User: The target is the ribosome-associated translation inhibitor RaiA from Gammaproteobacteria: MSIKITARGFELPDYLEQHIKEAFFKFDKFKIAFQSKDVFMKLEEGRNFTVEIATKSNLGKIDASGEAKELIDAFNEAFYRLERQIIKHKEKPQAHLSEKAQKEKEHLIKEEDETLAKL

The starting design is a 72-residue minibinder: MSIAELFDEARELMLPFVGEGGRAALSPEDRAELKETMKQRYEYRKSGKATPAQLRELIARLRRLNRIRRAQ

Predicted complex (target, then binder):
Amino acid sequence: MSIKITARGFELPDYLEQHIKEAFFKFDKFKIAFQSKDVFMKLEEGRNFTVEIATKSNLGKIDASGEAKELIDAFNEAFYRLERQIIKHKEKPQAHLSEKAQKEKEHLIKEEDETLAKL
Amino acid sequence: MSIAELFDEARELMLPFVGEGGRAALSPEDRAELKETMKQRYEYRKSGKATPAQLRELIARLRRLNRIRRAQ
Repeated sequence: MSIKITARGFELPDYLEQHIKEAFFKFDKFKIAFQSKDVFMKLEEGRNFTVEIATKSNLGKIDASGEAKELIDAFNEAFYRLERQIIKHKEKPQAHLSEKAQKEKEHLIKEEDETLAKL
Repeated sequence: MSIAELFDEARELMLPFVGEGGRAALSPEDRAELKETMKQRYEYRKSGKATPAQLRELIARLRRLNRIRRAQ
């Protein structure tokens, strides 16, 4: 689905919109069924930018934020934090699983991590 | 000036233009120059390969645009 981007207090530069789309596109390799992707950006009174990313997917609601003097850096921080939370959700152990099932799950997580490292 | 200081000067010169209404005094031609200049700064930061001369040229363009803005 499309990414909903909101910028408050400033006009969103075209290069940032493209950057955001490319970041999420690279992320789609991990087979996440996103239901929504919302990016909220604000220019704060102190000349800092804040970025909040809110997603809803088969992994649930996962949100992240970032702040920096550079707009792109604020987005990159928020996106990195989002990525870390998604990885954490995929690495949750299941204590009831048989040894074979746990080994297969760990293999799948390793393959997903290797895909993420290529971004 | 260091590369980092030149990038920061460019950022400071860009800030008046990114807020709402900041481009109002600029002609369509000057708005296009601003847009390309902002994109170029982004690409320089991303590549890490801009020279001081390239950054000073970029800053000169931003200073000219700021003179137009302030004259209004």

Where do the two meet?

Reply: All the structures and outcomes discussed here are computed, and none comes from a binding measurement. The site on RaiA includes a loop from Gly9 to Pro13, the following helix with Asp14, Tyr15, Leu16 and His19, the strand residues Arg47 and Phe49, and a largely charged stretch from Lys69 to Asp73.

The binder's first helix runs past target Lys69, Arg47 and Phe10, while its second faces target Asp14, Tyr15, Glu70 and Ile72. Each round is compared with the reference, the best design so far, which is initially the starting design.

User: What does Lys39Arg do in the binder's second helix?

Reply: Predicted affinity is essentially unchanged. Lysine and arginine both only graze target Tyr15, so one long, positive side chain seems to serve as well as the other. Elsewhere, binder Glu20 meets target Gly9 and binder Tyr42 rests against target His19, while binder Asp8 loses its salt bridge to target Lys69. The edit is not kept.

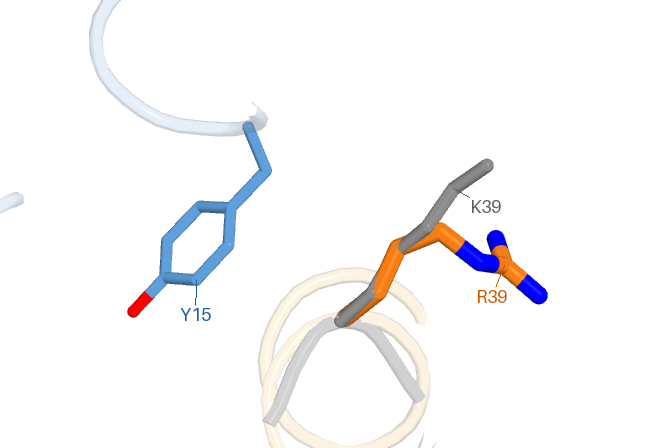
Lys39Arg is shown beside target Tyr15, with the old side chain gray, the new one orange and the target blue. In every panel, a dashed line is a polar contact in that particular model; only those that persist from model to model count as bonds in the text.

User: And Tyr42Val, a turn further along?

Reply: Predicted affinity falls sharply. In the reference, the tyrosine lies against target Tyr15 and Ile72 and hydrogen-bonds to target His19, whereas the valine variant cannot be placed reliably on the target. Valine has neither the ring's reach nor its hydroxyl, so it probably gives up both kinds of interaction.

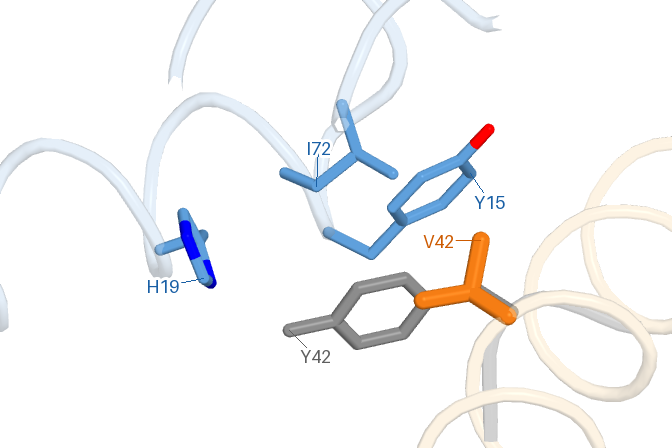
Tyr42Val is laid onto the earlier design's pose, with target Tyr15, His19 and Ile72.

User: What about reversing a charge on that helix with Lys35Glu?

Reply: Computed binding holds steady, and the reference stays. The lysine's contact and salt bridge with target Asp14 disappear, and the glutamate only brushes target Pro13. Binder Met38 and Tyr42 gain packing against target Tyr15 and His19 respectively, while binder Arg23 loses some against target Glu11. Either the salt bridge is worth little or the new packing offsets its loss.

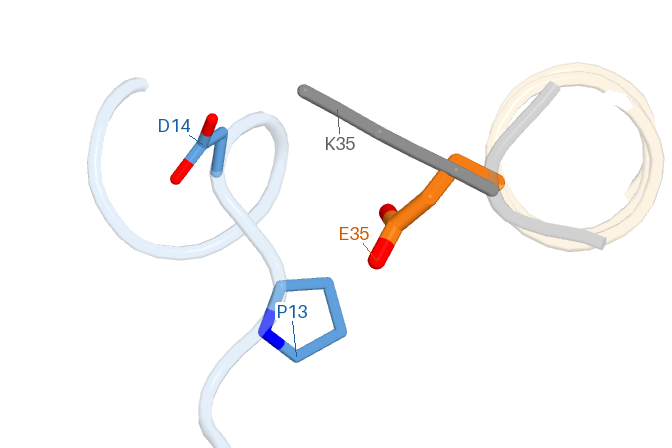
Lys35Glu is shown with target Pro13 and Asp14.

User: How does Arg11Thr fare in the first helix?

Reply: It underperforms in silico by a wide margin. The arginine leans against target Lys69 despite their shared positive charge, and the threonine variant has no dependable binding arrangement. Removing an apparent repulsion therefore does not help here, perhaps because the long side chain supplies contact that threonine cannot.

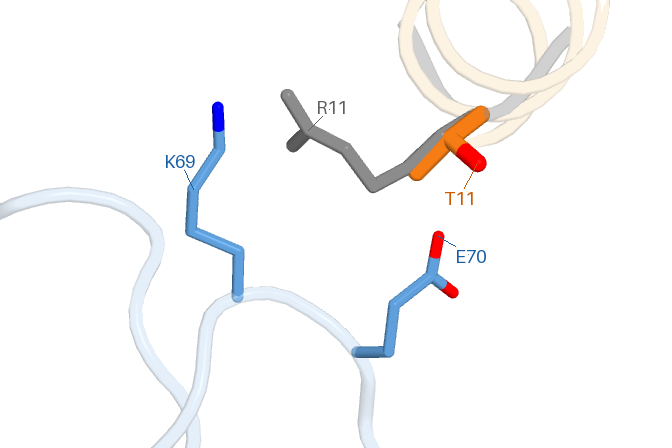
Arg11Thr is laid onto the earlier design's pose, with target Lys69 and Glu70.

User: What happens with Asp8Tyr, a turn earlier?

Reply: Computed binding goes down. The aspartate forms a salt bridge with target Lys69, which a neutral tyrosine cannot replace. The variant's position on the target is uncertain, and so is the cause: the same bridge vanishes with Lys39Arg at no evident cost, so the bulk of the ring may also matter.

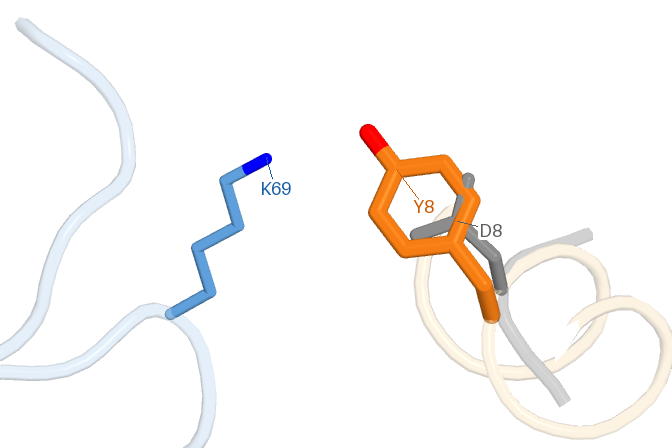
Asp8Tyr appears beside target Lys69.

User: Back on the second helix, what does Arg45His do?

Reply: The predicted effect is negative. Arginine lies along target Glu70 and forms salt bridges with both it and target Asp73. Histidine still touches Glu70 and hydrogen-bonds to Asp73, but it is shorter and mostly uncharged, and the missing bridges probably explain the drop. Binder Arg23 also loses its packing against target Glu11.

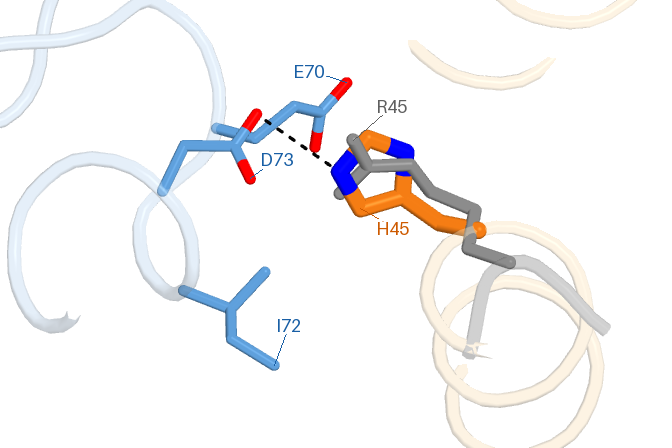
Arg45His is shown with target Glu70, Ile72 and Asp73.

User: And Arg45Lys at the same position?

Reply: Predicted affinity is lower here too. Lysine keeps the charge but makes only glancing contact with target Glu70 and Asp73. Binder Tyr42 picks up target Leu16, and binder Asp8 loses its bridge to target Lys69. Charge alone seems insufficient: arginine's broad guanidinium group can span two carboxylates more readily than lysine's single amine.

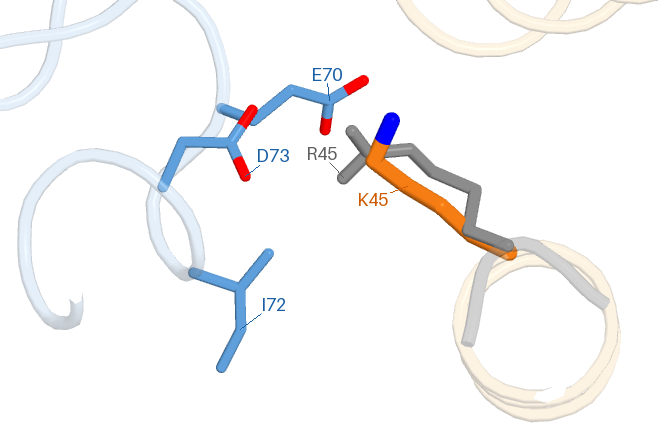
Arg45Lys is shown with target Glu70, Ile72 and Asp73.

User: What does Arg11Ile give?

Reply: A large fall in predicted affinity. The arginine that lies against target Lys69 is gone, and no trustworthy complex emerges. Polar threonine and nonpolar isoleucine fare alike, which suggests a need for arginine's length or charge. Both replacements also branch close to the backbone, a shape less suited to a helix.

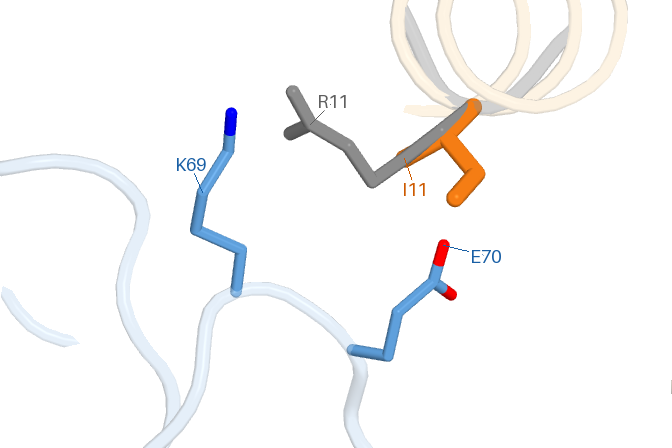
Arg11Ile is laid onto the earlier design's pose, with target Lys69 and Glu70.

User: How about Val18Met, at the end of the first helix?

Reply: Predicted affinity rises, and this design becomes the reference. Valine's side chain contacts target Phe10, while methionine also reaches target Pro13 and Phe49 and preserves the backbone hydrogen bond with target Glu11. Binder Leu15 now meets Phe49 too, although binder Asp8 loses its bridge to target Lys69. The longer, flexible side chain probably fills this hydrophobic patch more fully.

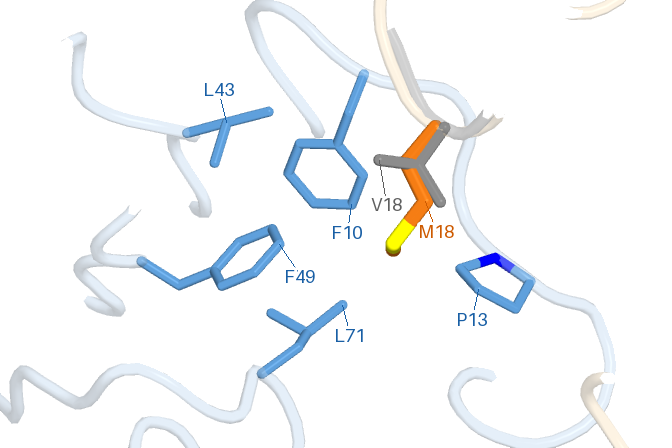
Val18Met is shown among target Phe10, Pro13, Leu43, Phe49 and Leu71.

User: With that edit carried forward, what does Arg45Ile do?

Reply: Computed binding goes down steeply. Isoleucine cannot reproduce the arginine's salt bridges to target Glu70 and Asp73, and the variant finds no convincing placement. Unlike histidine and lysine, it offers these acids no polar partner at all, which may explain the larger loss.

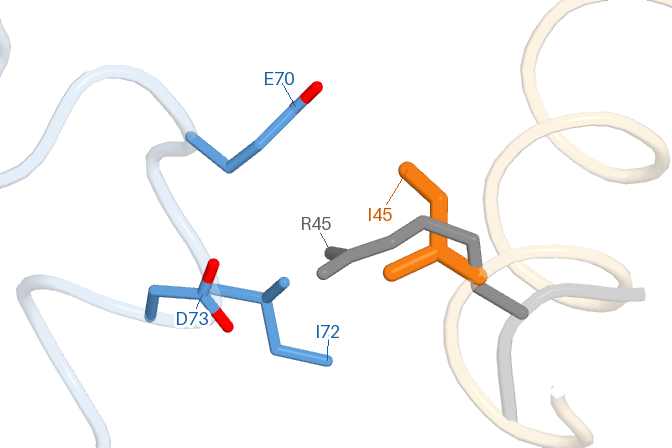
Arg45Ile is shown with target Glu70, Ile72 and Asp73.

User: What comes of Met18Asn?

Reply: It underperforms the reference in silico, so methionine stays. Asparagine touches target Phe10 and Leu43 but gives up target Pro13 and Phe49, along with the backbone hydrogen bond to target Glu11. Binder Leu15 also parts from Phe49. A short polar amide appears to be a poor match for this nonpolar surface.

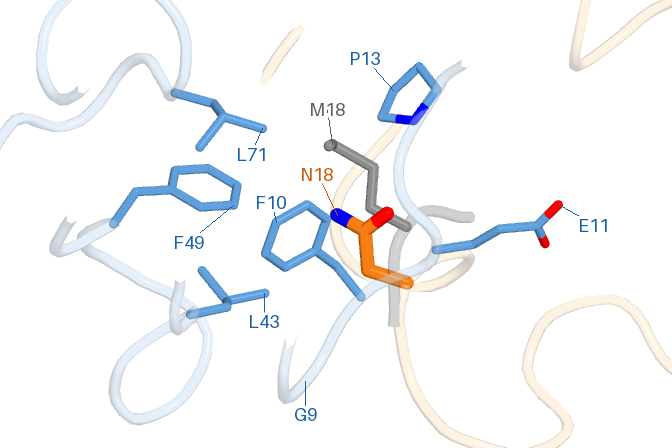
Met18Asn is shown with target residues including Phe10, Glu11, Pro13, Leu43 and Phe49.

User: And Glu12Val, in the middle of the first helix?

Reply: The predicted effect is neutral, and the edit is left behind. Glutamate's salt bridge with target Arg47 gives way to a faint contact from valine, while binder Arg45 shifts its packing from target Glu70 to Ile72. The bridge seems dispensable, as can happen when water competes for both charges.

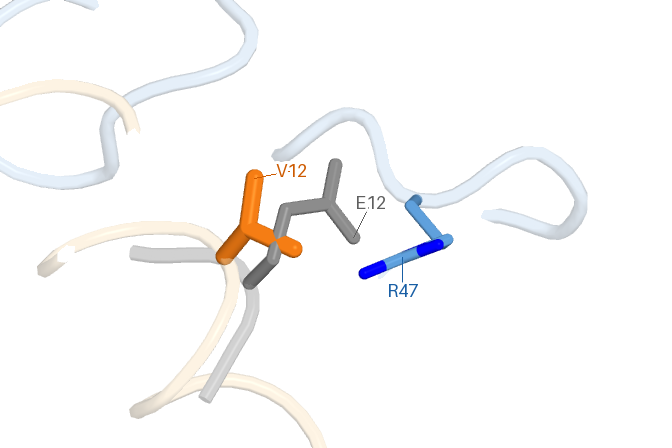
Valine from the Glu12Val edit appears beside target Arg47.

User: What does Lys35His do in the second helix?

Reply: Computed binding goes up, making this the new reference. Histidine replaces the lysine's packing and salt bridge at target Asp14 with a hydrogen bond. Binder Met38 settles against target Tyr15 and binder Tyr42 against target Leu16, while binder Met18 loses touch with target Pro13.

Histidine may suit the position because it keeps a polar link to Asp14 while letting its neighbours pack. Glutamate here also brings Met38 onto Tyr15 without any predicted gain, so that contact alone is unlikely to be the explanation.

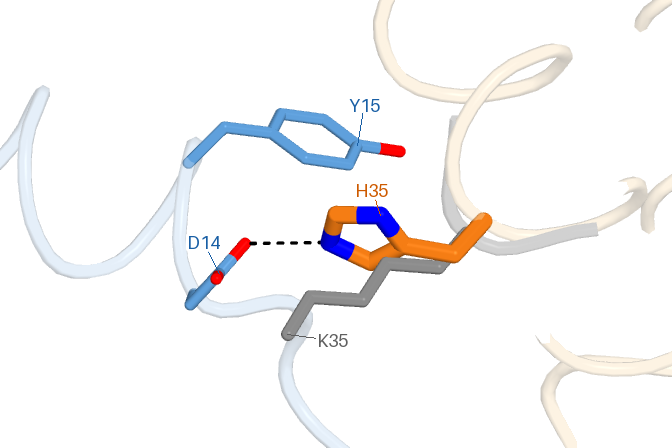
Lys35His is shown with target Asp14 and Tyr15.

User: How does Gly19Pro fare, in the loop after the first helix?

Reply: Predicted affinity stays level, so glycine remains. It only skims target Gly9 and Phe10, whereas proline rests against target Leu43. Binder Leu15 meanwhile loses target Phe49, so the gain and the loss may cancel.

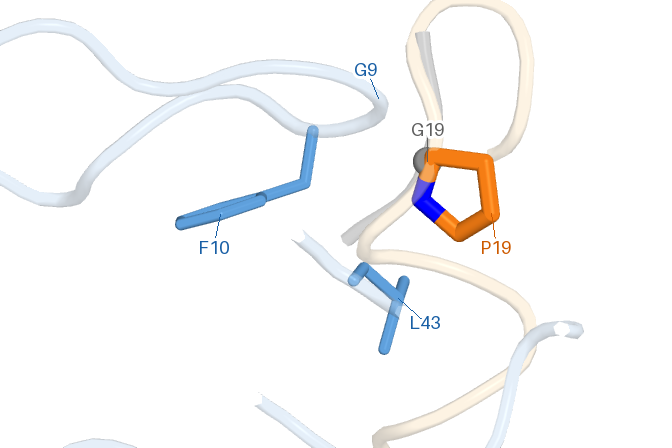
Gly19Pro is shown with target Gly9, Phe10 and Leu43.

User: What about Glu57Ala, in the third helix?

Reply: It performs on a par with the reference in silico and is not adopted. Neither glutamate nor alanine makes lasting contact with RaiA, so trimming this side chain leaves the interface much as it is.

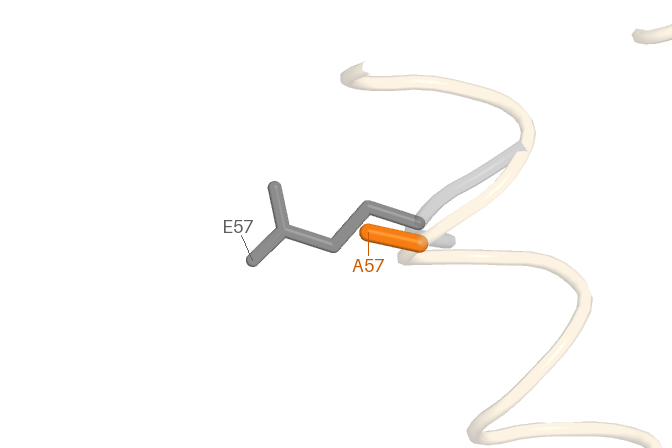
Glu57Ala is shown with no target residue near enough to draw.

User: And Ala4Glu, near the start of the first helix?

Reply: Computed binding hardly moves, and alanine stays. Neither residue engages the target consistently. Binder Arg11 does gain a salt bridge to target Glu70 in this round, but that extra pairing brings no clear predicted benefit.

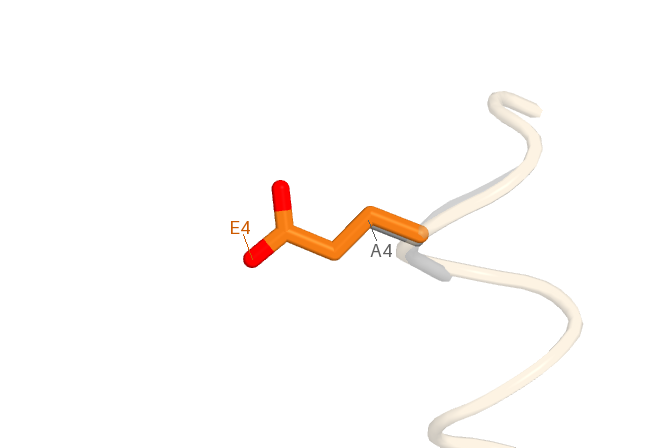
Ala4Glu is shown with no target residue within drawing range.

User: What does Pro52Arg do in the third helix?

Reply: There is no appreciable change in predicted affinity, and the reference stands. Proline has no stable contact with the target, and even the much longer arginine finds none, which probably explains why so different a side chain is tolerated.

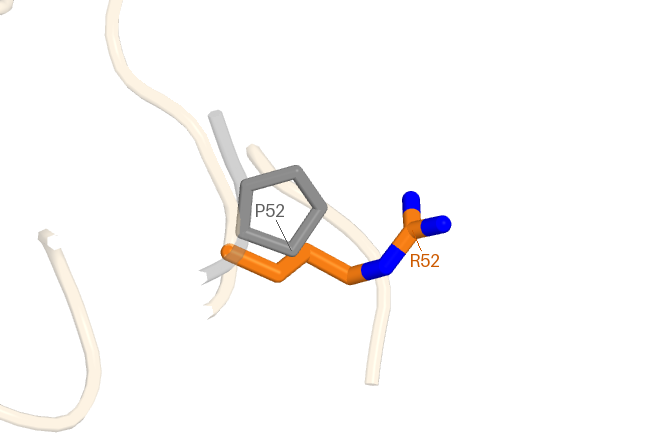
Pro52Arg appears without target residues, none being close enough.

User: How about Arg41Asn, in the second helix?

Reply: Predicted affinity is lower. Arginine forms a salt bridge with target Glu70, while the shorter, neutral asparagine has no persistent partner on the target. No other contact changes, so the lost bridge is the likely cause, in keeping with the results at binder position 45, which faces the same acid.

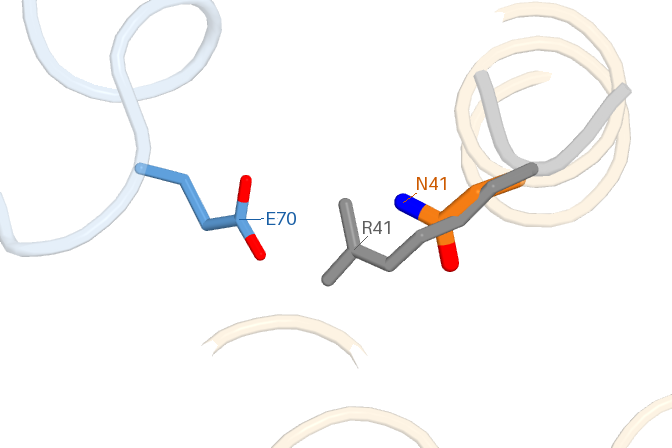
Arg41Asn appears beside target Glu70.

User: And Gly19Gln, in the loop?

Reply: Computed binding is about the same, and the edit is not kept. Like proline, glutamine trades glycine's marginal contacts with target Gly9 and Phe10 for packing against target Leu43. Two quite different side chains reach that leucine without benefit, suggesting that it offers little from this position.

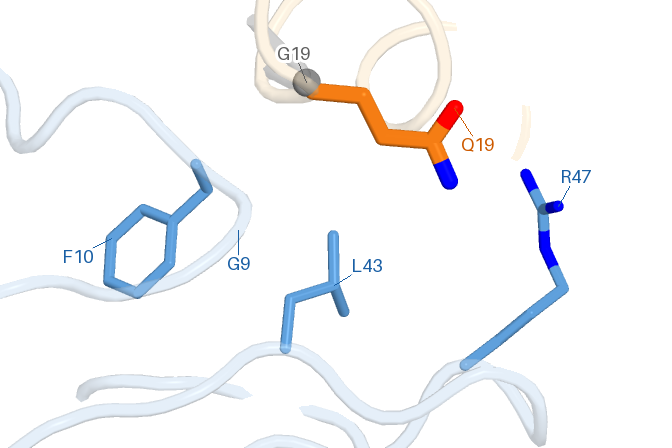
Gly19Gln is shown with target Gly9, Phe10, Leu43 and Arg47.

User: Which design comes out best overall?

Reply: The one carrying Val18Met/Lys35His: MSIAELFDEARELMLPFMGEGGRAALSPEDRAELHETMKQRYEYRKSGKATPAQLRELIARLRRLNRIRRAQ

Its predicted affinity is far higher than the starting design's, and its interface is modelled with confidence. Each of the two edits shows its benefit in a separate round.

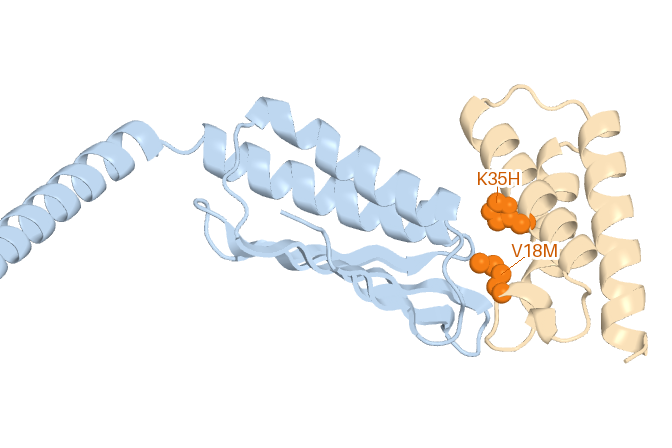
The final complex has the target in pale blue and the binder in pale orange, with the Val18Met/Lys35His side chains as orange spheres.

User: So what does RaiA want from a binder?

Reply: The predictions favor two areas of hydrophobic packing together with arginines at the acidic patch. Binder position 18 does best with a long nonpolar side chain, methionine among those tried, which joins binder Leu15 at target Phe49, covers target Phe10 and keeps its backbone hydrogen bond to target Glu11. Binder position 42 favors tyrosine, with its ring against target Tyr15, Leu16 and Ile72 and a hydrogen bond to target His19. Nearby, histidine at binder position 35 is the preferred partner for target Asp14.

Binder Arg41 and Arg45 pair with target Glu70, and Arg45 also reaches target Asp73, a role that even lysine does not fill. The predictions also favor keeping binder Arg11, despite its closeness to target Lys69, and aspartate over tyrosine at binder position 8.

They disfavor short, branched side chains at binder positions 11, 42 and 45, and asparagine at 18 or 41. The edits tried at binder positions 4, 12, 19, 39, 52 and 57 make little computed difference, so those look like the places with the most freedom.